Mutations in a nanobody directed against an HTH crp-type domain-containing protein

Target, an HTH crp-type domain-containing protein from Gammaproteobacteria: MIALLEDVTFSAIDTRLSKVLLAEESGIITLTHQELATKLGSAREVISRHLKRFEAYGWVSLNRGTVTLLDTEALGKIADKH

Starting nanobody: EVQLVESGGGLVRAGGSLRLSCAASLRSPTLRIHSMGWFRQDPGKEREFVAAIAWSSGSTSYPDSVKGRFTISKDNARNAVYLQMNNLKPEDTAVYYCAVLVRRRGSSRYRLYWGQGTQVTVSS

Backbone model:
Amino acid sequence: MIALLEDVTFSAIDTRLSKVLLAEESGIITLTHQELATKLGSAREVISRHLKRFEAYGWVSLNRGTVTLLDTEALGKIADKH
Amino acid sequence: EVQLVESGGGLVRAGGSLRLSCAASLRSPTLRIHSMGWFRQDPGKEREFVAAIAWSSGSTSYPDSVKGRFTISKDNARNAVYLQMNNLKPEDTAVYYCAVLVRRRGSSRYRLYWGQGTQVTVSS
Repeated sequence: MIALLEDVTFSAIDTRLSKVLLAEESGIITLTHQELATKLGSAREVISRHLKRFEAYGWVSLNRGTVTLLDTEALGKIADKH
Repeated sequence: EVQLVESGGGLVRAGGSLRLSCAASLRSPTLRIHSMGWFRQDPGKEREFVAAIAWSSGSTSYPDSVKGRFTISKDNARNAVYLQMNNLKPEDTAVYYCAVLVRRRGSSRYRLYWGQGTQVTVSS
């Protein structure tokens, strides 16, 4: 029997993804979506979906092989959730 | 508010070298460079990361496709970055764009500016 709350897992991923992105000093994260997924213990498709939402909000810019930070305040609020 | 001037592109034979330069002009005393870098783009494809350098620490990043062949460096006094490209291959042919990530002092928001691009062509 699998009785897990999948929504809790996705909230933790947003927080952890935001922390990983904010840790890059240059603001240009050179990890692929697969490398980010591996680092976060998640699937590439999940990470890609979260990054595309961040891009739609104007918080990041996505290019091949990179995530560029645009709004560190917004990402910081996500990263600071308890 | 930010202008980027790129130079150094051209035609070179495979195995050759080129050095690209990019200088950033910041039109306001409150603007700060956070990082600078180089991207490249083939027609019809997504822009691809090539190199970045953090302005404060000088820390550099490269994708595996150029590691060991390309070197990014900076000159803080000139607000400039350079890309030394050695052992060039035909697949390095692209338009190369300088990029700068800036912010105002005290701001949490970055702005990304692009140069106009300089063509690099590597012939067999």

Both chains were numbered sequentially, without antibody numbering. The target site comprised a loop region (Glu25 to Ile28, Thr30), a stretch of strands and loops from Asn63 to Asp71, and helical Thr72 and Glu73. The nanobody's CDR1 and CDR2 met target Glu25 and Ser26, its framework lay against Ile28, Thr30, Asn63, Arg64 and Thr66, and its CDR3 covered Gly27 and Thr68 to Glu73.

All structures, and every gain, loss or tie, were computed rather than measured. Each candidate was made from, and compared with, the best nanobody so far, termed the template.

1. p.Tyr110Phe left predicted binding essentially unchanged. This CDR3 residue still packed against target Leu69, Leu70 and Thr72 and kept its backbone hydrogen bond with Leu70, suggesting that the tyrosine hydroxyl contributed little. The template was retained.

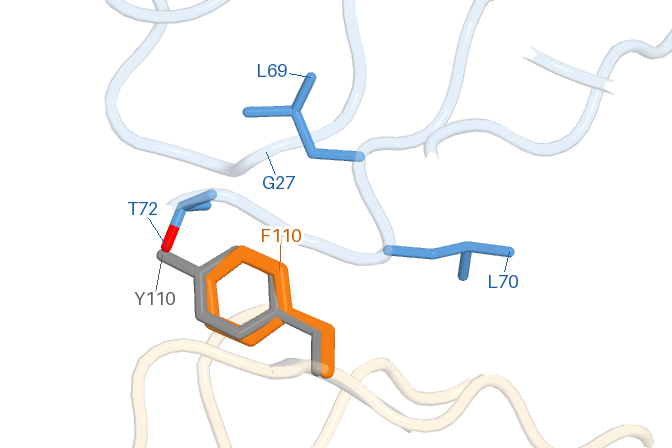
p.Tyr110Phe beside target Leu69, Leu70 and Thr72, with the old side chain gray, the new one orange and target residues blue. The close-ups each come from a single predicted structure, whose polar contacts are dashed; the text follows the consensus of the predictions, so the two can differ.

2. p.Ser35Asp caused a large predicted loss. In CDR1, the serine had touched target Ser26 and hydrogen-bonded to its backbone, whereas the candidate could not be placed reliably on the target. A larger, charged group was probably hard to accommodate so close to the loop.

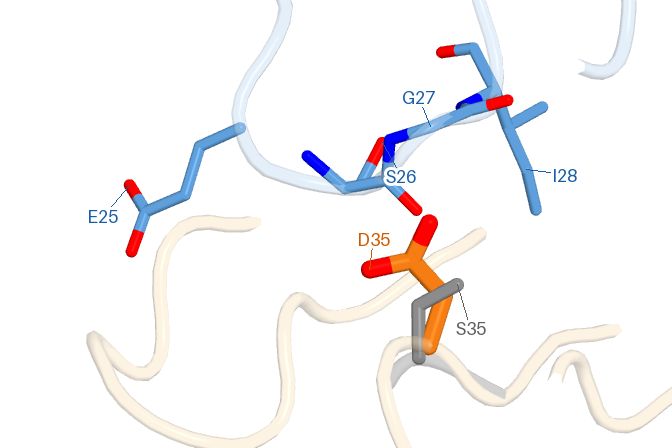
p.Ser35Asp, overlaid on the template's pose, near target Ser26 and Ile28.

3. p.His34Lys/p.Ser61His came out ahead in the prediction. In CDR1, Lys34 lay against target Ser26 but lacked the histidine's hydrogen bond to the Glu25 backbone. In CDR2, His61 rested on target Thr30, which serine had only grazed, and nanobody Leu112 gained contact with target Thr68. Fuller packing or a positive charge near Glu25 may have helped, but the mutations were not tested separately. This candidate became the template.

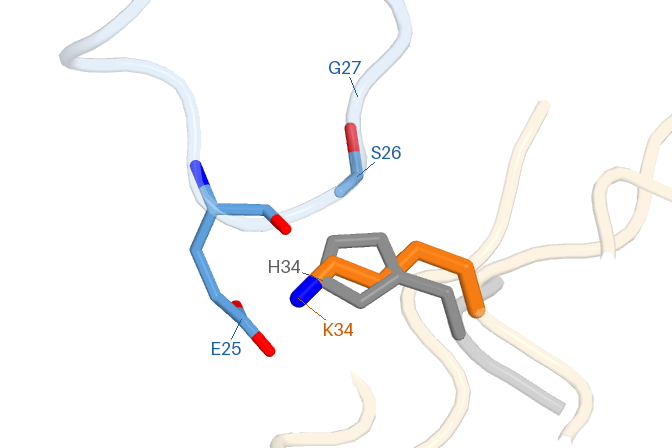
p.His34Lys beside target Glu25 and Ser26.

4. p.Leu101Trp/p.Leu112Gln reduced predicted binding. In CDR3, Trp101 exchanged leucine's contact with target Gly27 for Ile28 and added a hydrogen bond to Thr68, while Gln112 largely gave up its packing on Thr68. Nanobody Tyr110 gained contacts with target Glu25 and Gly27, but Ala54, Ser57 and Ser108 each lost an interaction. The bulky indole may have displaced its neighbours, although either mutation could have been responsible.

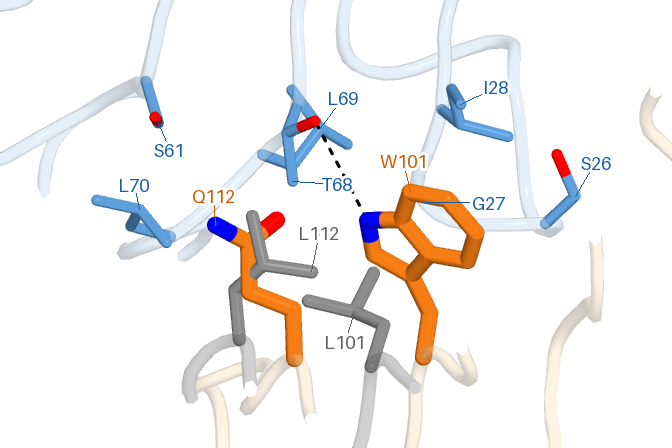
p.Leu101Trp/p.Leu112Gln near target Gly27, Ile28 and Thr68.

5. With p.Tyr110Glu, the nanobody was far less likely to bind, by the model. Glutamate kept the backbone bond and packing with target Leu70 but lost Leu69 and Thr72. A carboxylate was presumably a poor substitute for a ring on this leucine-rich surface, particularly near acidic target Asp71.

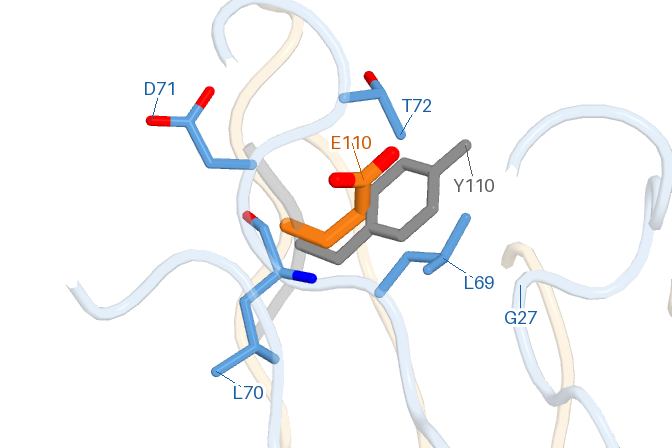
p.Tyr110Glu beside target Leu69, Leu70 and Thr72.

6. p.Ser108Asp/p.Tyr110Ile fell far behind in the prediction. In CDR3, Asp108 preserved the backbone bonds with target Thr72 but replaced serine's hydrogen bond to Glu73 with a close approach of like charges. Ile110 held target Leu69 and Leu70 but not Thr72. Nanobody Leu112 also left target Thr68, while Phe49, Ser57 and His61 gained contacts. Repulsion was a plausible cause, though not isolated.

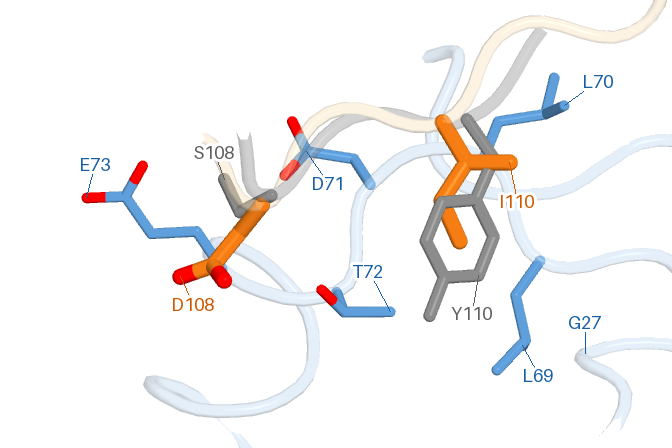
p.Ser108Asp/p.Tyr110Ile near target Leu69, Leu70, Thr72 and Glu73.

7. p.Leu101His sharply reduced predicted binding. Histidine kept target Gly27 and Thr68, reached Ile28 and hydrogen-bonded to the Ser26 backbone. However, nanobody Lys34 and Ala54 lost their packing on target Ser26, as did Arg109 on target Asp71. The rigid, polar ring apparently fitted less well than leucine, despite making more contacts itself.

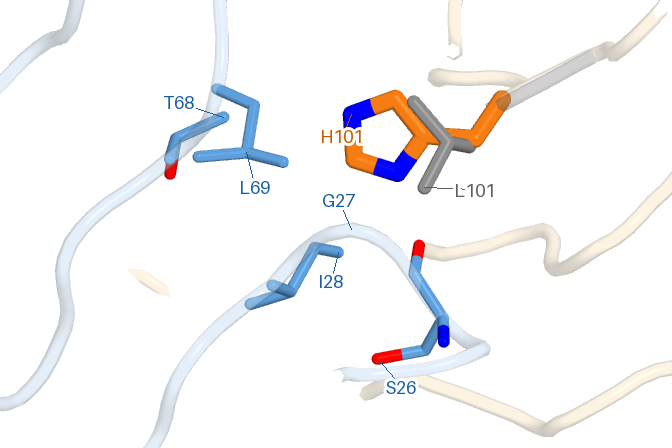
p.Leu101His near target Ser26, Gly27, Ile28 and Thr68, with the template overlaid on the new pose.

8. For p.Leu101Pro/p.Ser108Asp, the predicted loss was large. No dependable binding mode emerged, so contacts could not be compared. Proline may have distorted CDR3 where leucine had met target Gly27 and Thr68, and aspartate may have been repelled by target Glu73.

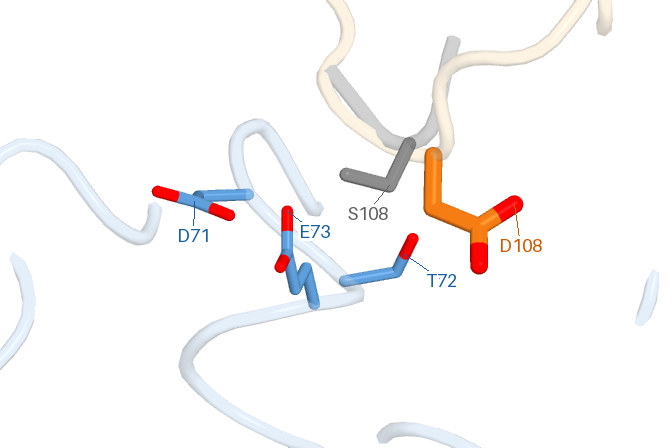
p.Ser108Asp near target Asp71, Thr72 and Glu73.

9. p.Ala54Asn/p.Leu101Ile made binding much less likely, by the model. Ala54 in CDR2 had rested on target Ser26, and Leu101 on Gly27 and Thr68, but the candidate's placement was uncertain. Either the larger asparagine or isoleucine's branching near the backbone could have spoiled the fit.

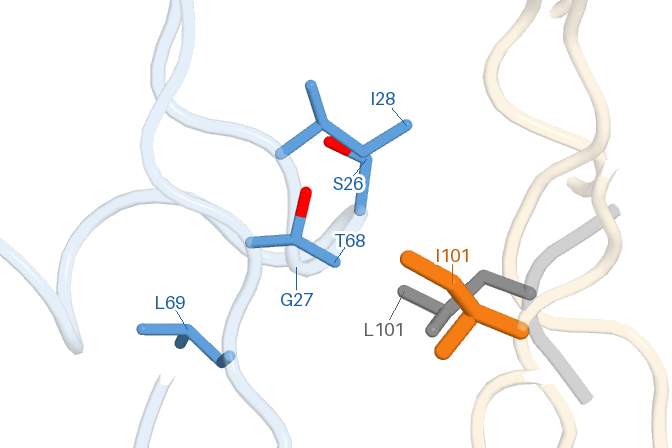
p.Leu101Ile near target Gly27, Ile28 and Thr68.

10. p.Ala54Glu came out behind in the prediction. Glutamate still touched target Ser26, but nanobody Ser35 lost its packing there and Ser57 lost its hydrogen bond to target Glu25. Added bulk and negative charge beside Glu25 probably disturbed this edge of the interface.

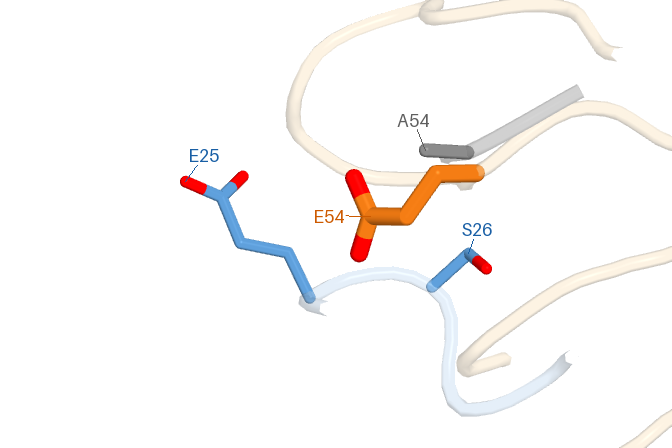
p.Ala54Glu beside target Glu25 and Ser26.

11. p.Leu101Phe/p.Tyr110Pro produced a predicted loss. The nanobody adopted a different pose, with Phe101 against target Ser26, Gly27 and Leu69 instead of Gly27 and Thr68. Pro110 touched only target Leu22, and the backbone bond with Leu70 was gone. Proline's lack of an amide hydrogen could explain that, but the two mutations' effects were not separable.

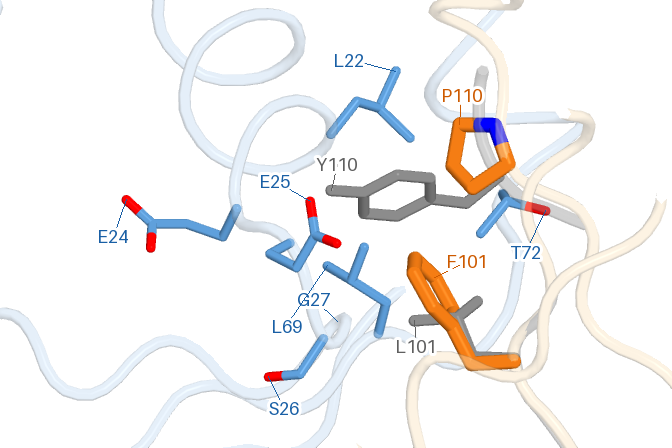
p.Leu101Phe/p.Tyr110Pro near target Leu22, Ser26, Gly27 and Leu69, with the template overlaid on the new pose.

12. p.Ala52Ile produced a large predicted gain. In CDR2, alanine had scarcely reached target Ile28, whereas isoleucine packed against it, as Leu101 now did too. Nanobody Ser57 added a backbone hydrogen bond to target Glu25, and Ser108 lost its bond to target Glu73. The larger aliphatic side chain probably filled a gap around hydrophobic Ile28. The mutation was carried into the template.

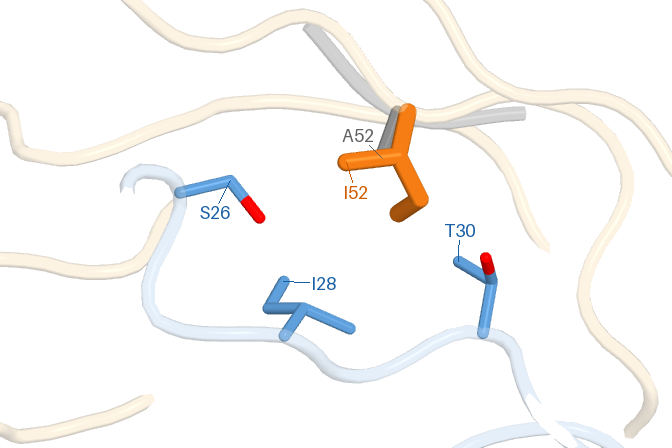
p.Ala52Ile beside target Ile28 and Thr30.

13. Predicted binding was greatly reduced by p.Ser56Asp/p.Leu101Ser. Ser56 in CDR2 had only brushed target Glu25, while Leu101 had covered Gly27, Ile28 and Thr68. Neither replacement maintained contact with the target, and nanobody Ser57 lost its hydrogen bonds to Glu25. Lost hydrophobic packing and an acid near Glu25 could both have contributed.

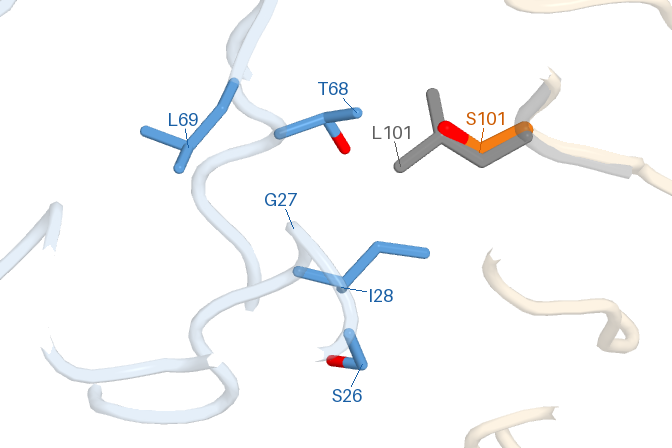
p.Leu101Ser near target Gly27, Ile28 and Thr68.

14. p.Tyr110Phe, on the current template, was neutral in the prediction. Phenylalanine kept target Leu69, Thr72 and the Leu70 backbone bond but no longer packed on Leu70, while nanobody Ile52 reached target Thr30. The hydroxyl again seemed dispensable, and tyrosine was retained.

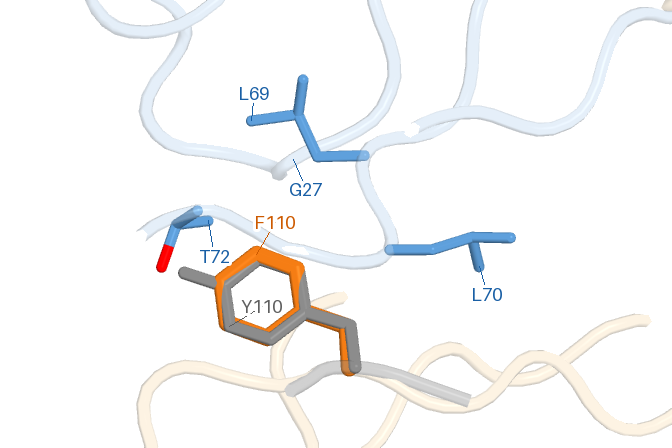
p.Tyr110Phe beside target Leu69, Leu70 and Thr72.

15. With p.Ser35Ala, predicted binding improved. Alanine gave up serine's hydrogen bond and packing with target Ser26 and lay against Ile28 instead, while nanobody Ile52 gained target Thr30. Nanobody Ala54 and Ser57 lost their contacts with target Ser26 and Glu25, respectively. Small, nonpolar packing around Ile28 apparently outweighed these losses, consistent with the earlier result for aspartate. This candidate became the template.

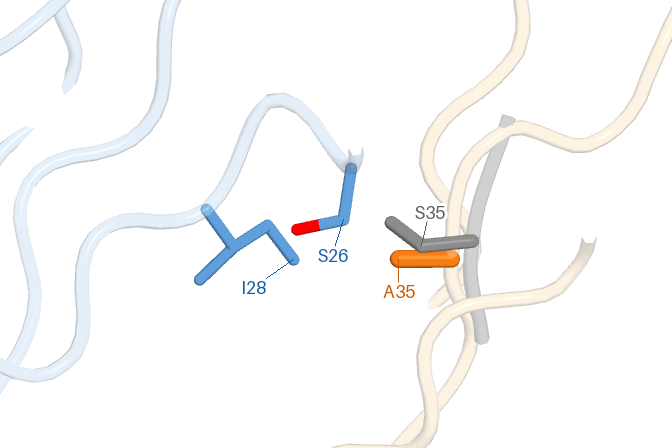
p.Ser35Ala beside target Ser26 and Ile28.

16. p.Ser108Tyr/p.Tyr110Leu came out about level in the prediction. Tyr108 preserved the backbone bonds with target Thr72 and the packing on Glu73. Leu110 kept target Leu69 and Leu70, including the backbone bond, but lost Gly27 and Thr72. An aromatic residue at 110 thus appeared unnecessary, unless Tyr108 compensated. Neither mutation was kept.

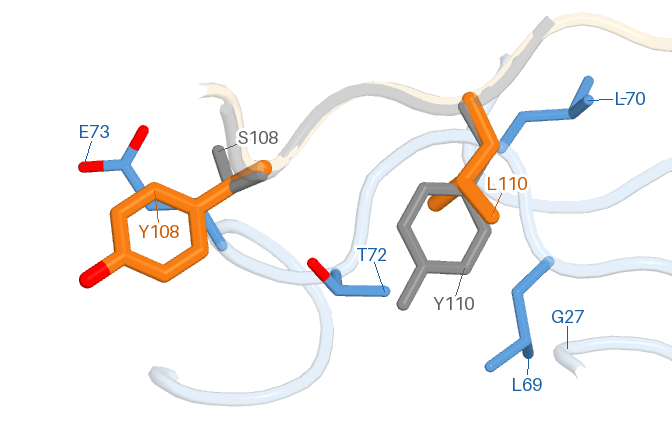
p.Ser108Tyr/p.Tyr110Leu near target Leu69, Leu70, Thr72 and Glu73.

17. p.Ser56Ala made no appreciable difference to predicted binding. Both side chains were only marginally in contact with target Glu25, so the hydroxyl probably had little role. The template stood.

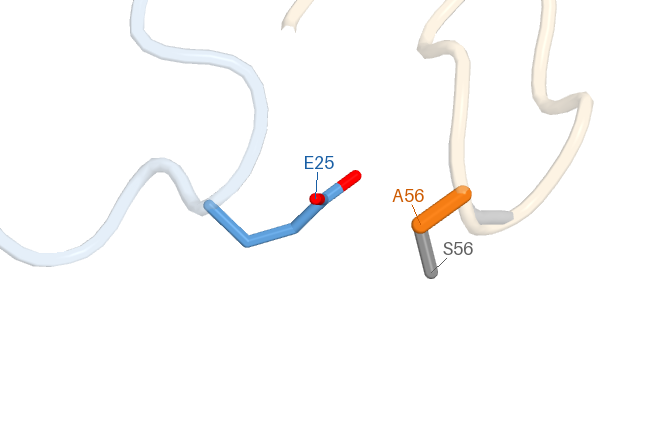
p.Ser56Ala beside target Glu25.

18. p.Ser56Val/p.Arg109Lys gave neither a predicted gain nor a loss. Val56 remained at the fringe of target Glu25. In CDR3, Lys109 reproduced arginine's packing and salt bridge with target Asp71, suggesting that either positive side chain could serve. The template was retained.

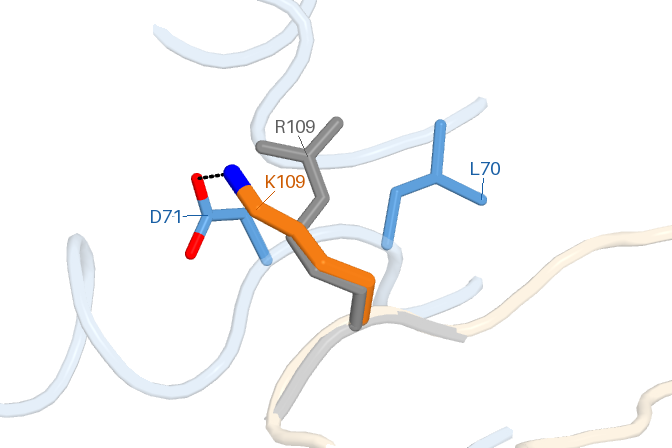
p.Arg109Lys beside target Leu70 and Asp71.

The best design was candidate 15, carrying p.His34Lys/p.Ser35Ala/p.Ala52Ile/p.Ser61His. It came out far ahead of the starting nanobody in the prediction, with a confidently modelled interface in which Lys34 also formed a salt bridge and a hydrogen bond with target Glu25.

Final nanobody: EVQLVESGGGLVRAGGSLRLSCAASLRSPTLRIKAMGWFRQDPGKEREFVAIIAWSSGSTHYPDSVKGRFTISKDNARNAVYLQMNNLKPEDTAVYYCAVLVRRRGSSRYRLYWGQGTQVTVSS

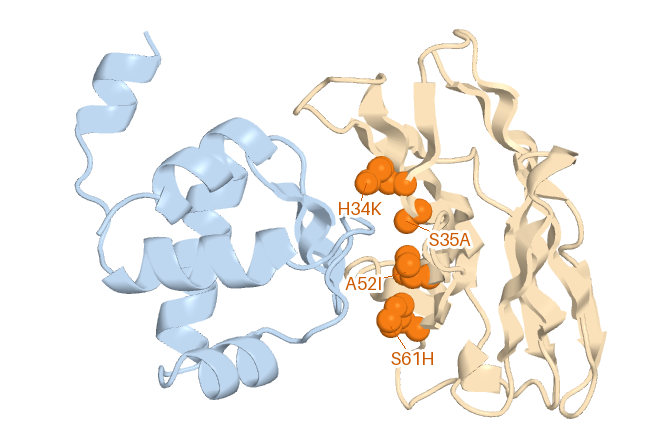
The final complex, with the target pale blue, the nanobody pale orange and side chains that differ from the start shown as orange spheres.

Overall, the predictions favored nonpolar packing around target Ile28 and Thr30, with isoleucine at nanobody position 52 and alanine at 35. Leucine was preferred at 101, over target Gly27, Ile28 and Thr68: every candidate replacing it fell behind, although only histidine was tested alone. Lys34 and His61 were favored as a pair.

In CDR3, the predictions supported a sizeable hydrophobic residue at 110 against target Leu69 and Leu70, with backbone bonds from 110 to Leu70 and from 108 to Thr72. Position 109 accepted either arginine or lysine opposite target Asp71, and peripheral position 56 tolerated small uncharged residues. The framework contacts around target Asn63 to Thr66, including backbone bonds from Arg47 and Phe49 to Arg64, were present in the final design but were never tested by mutation.

The predictions disfavored added acids on a face presenting target Glu25, Asp71 and Glu73, directly at nanobody positions 35, 54 and 110 and in combinations at 56 and 108. Candidates with proline in CDR3 also fared poorly, and extra hydrogen bonds were no substitute for well-fitting nonpolar side chains.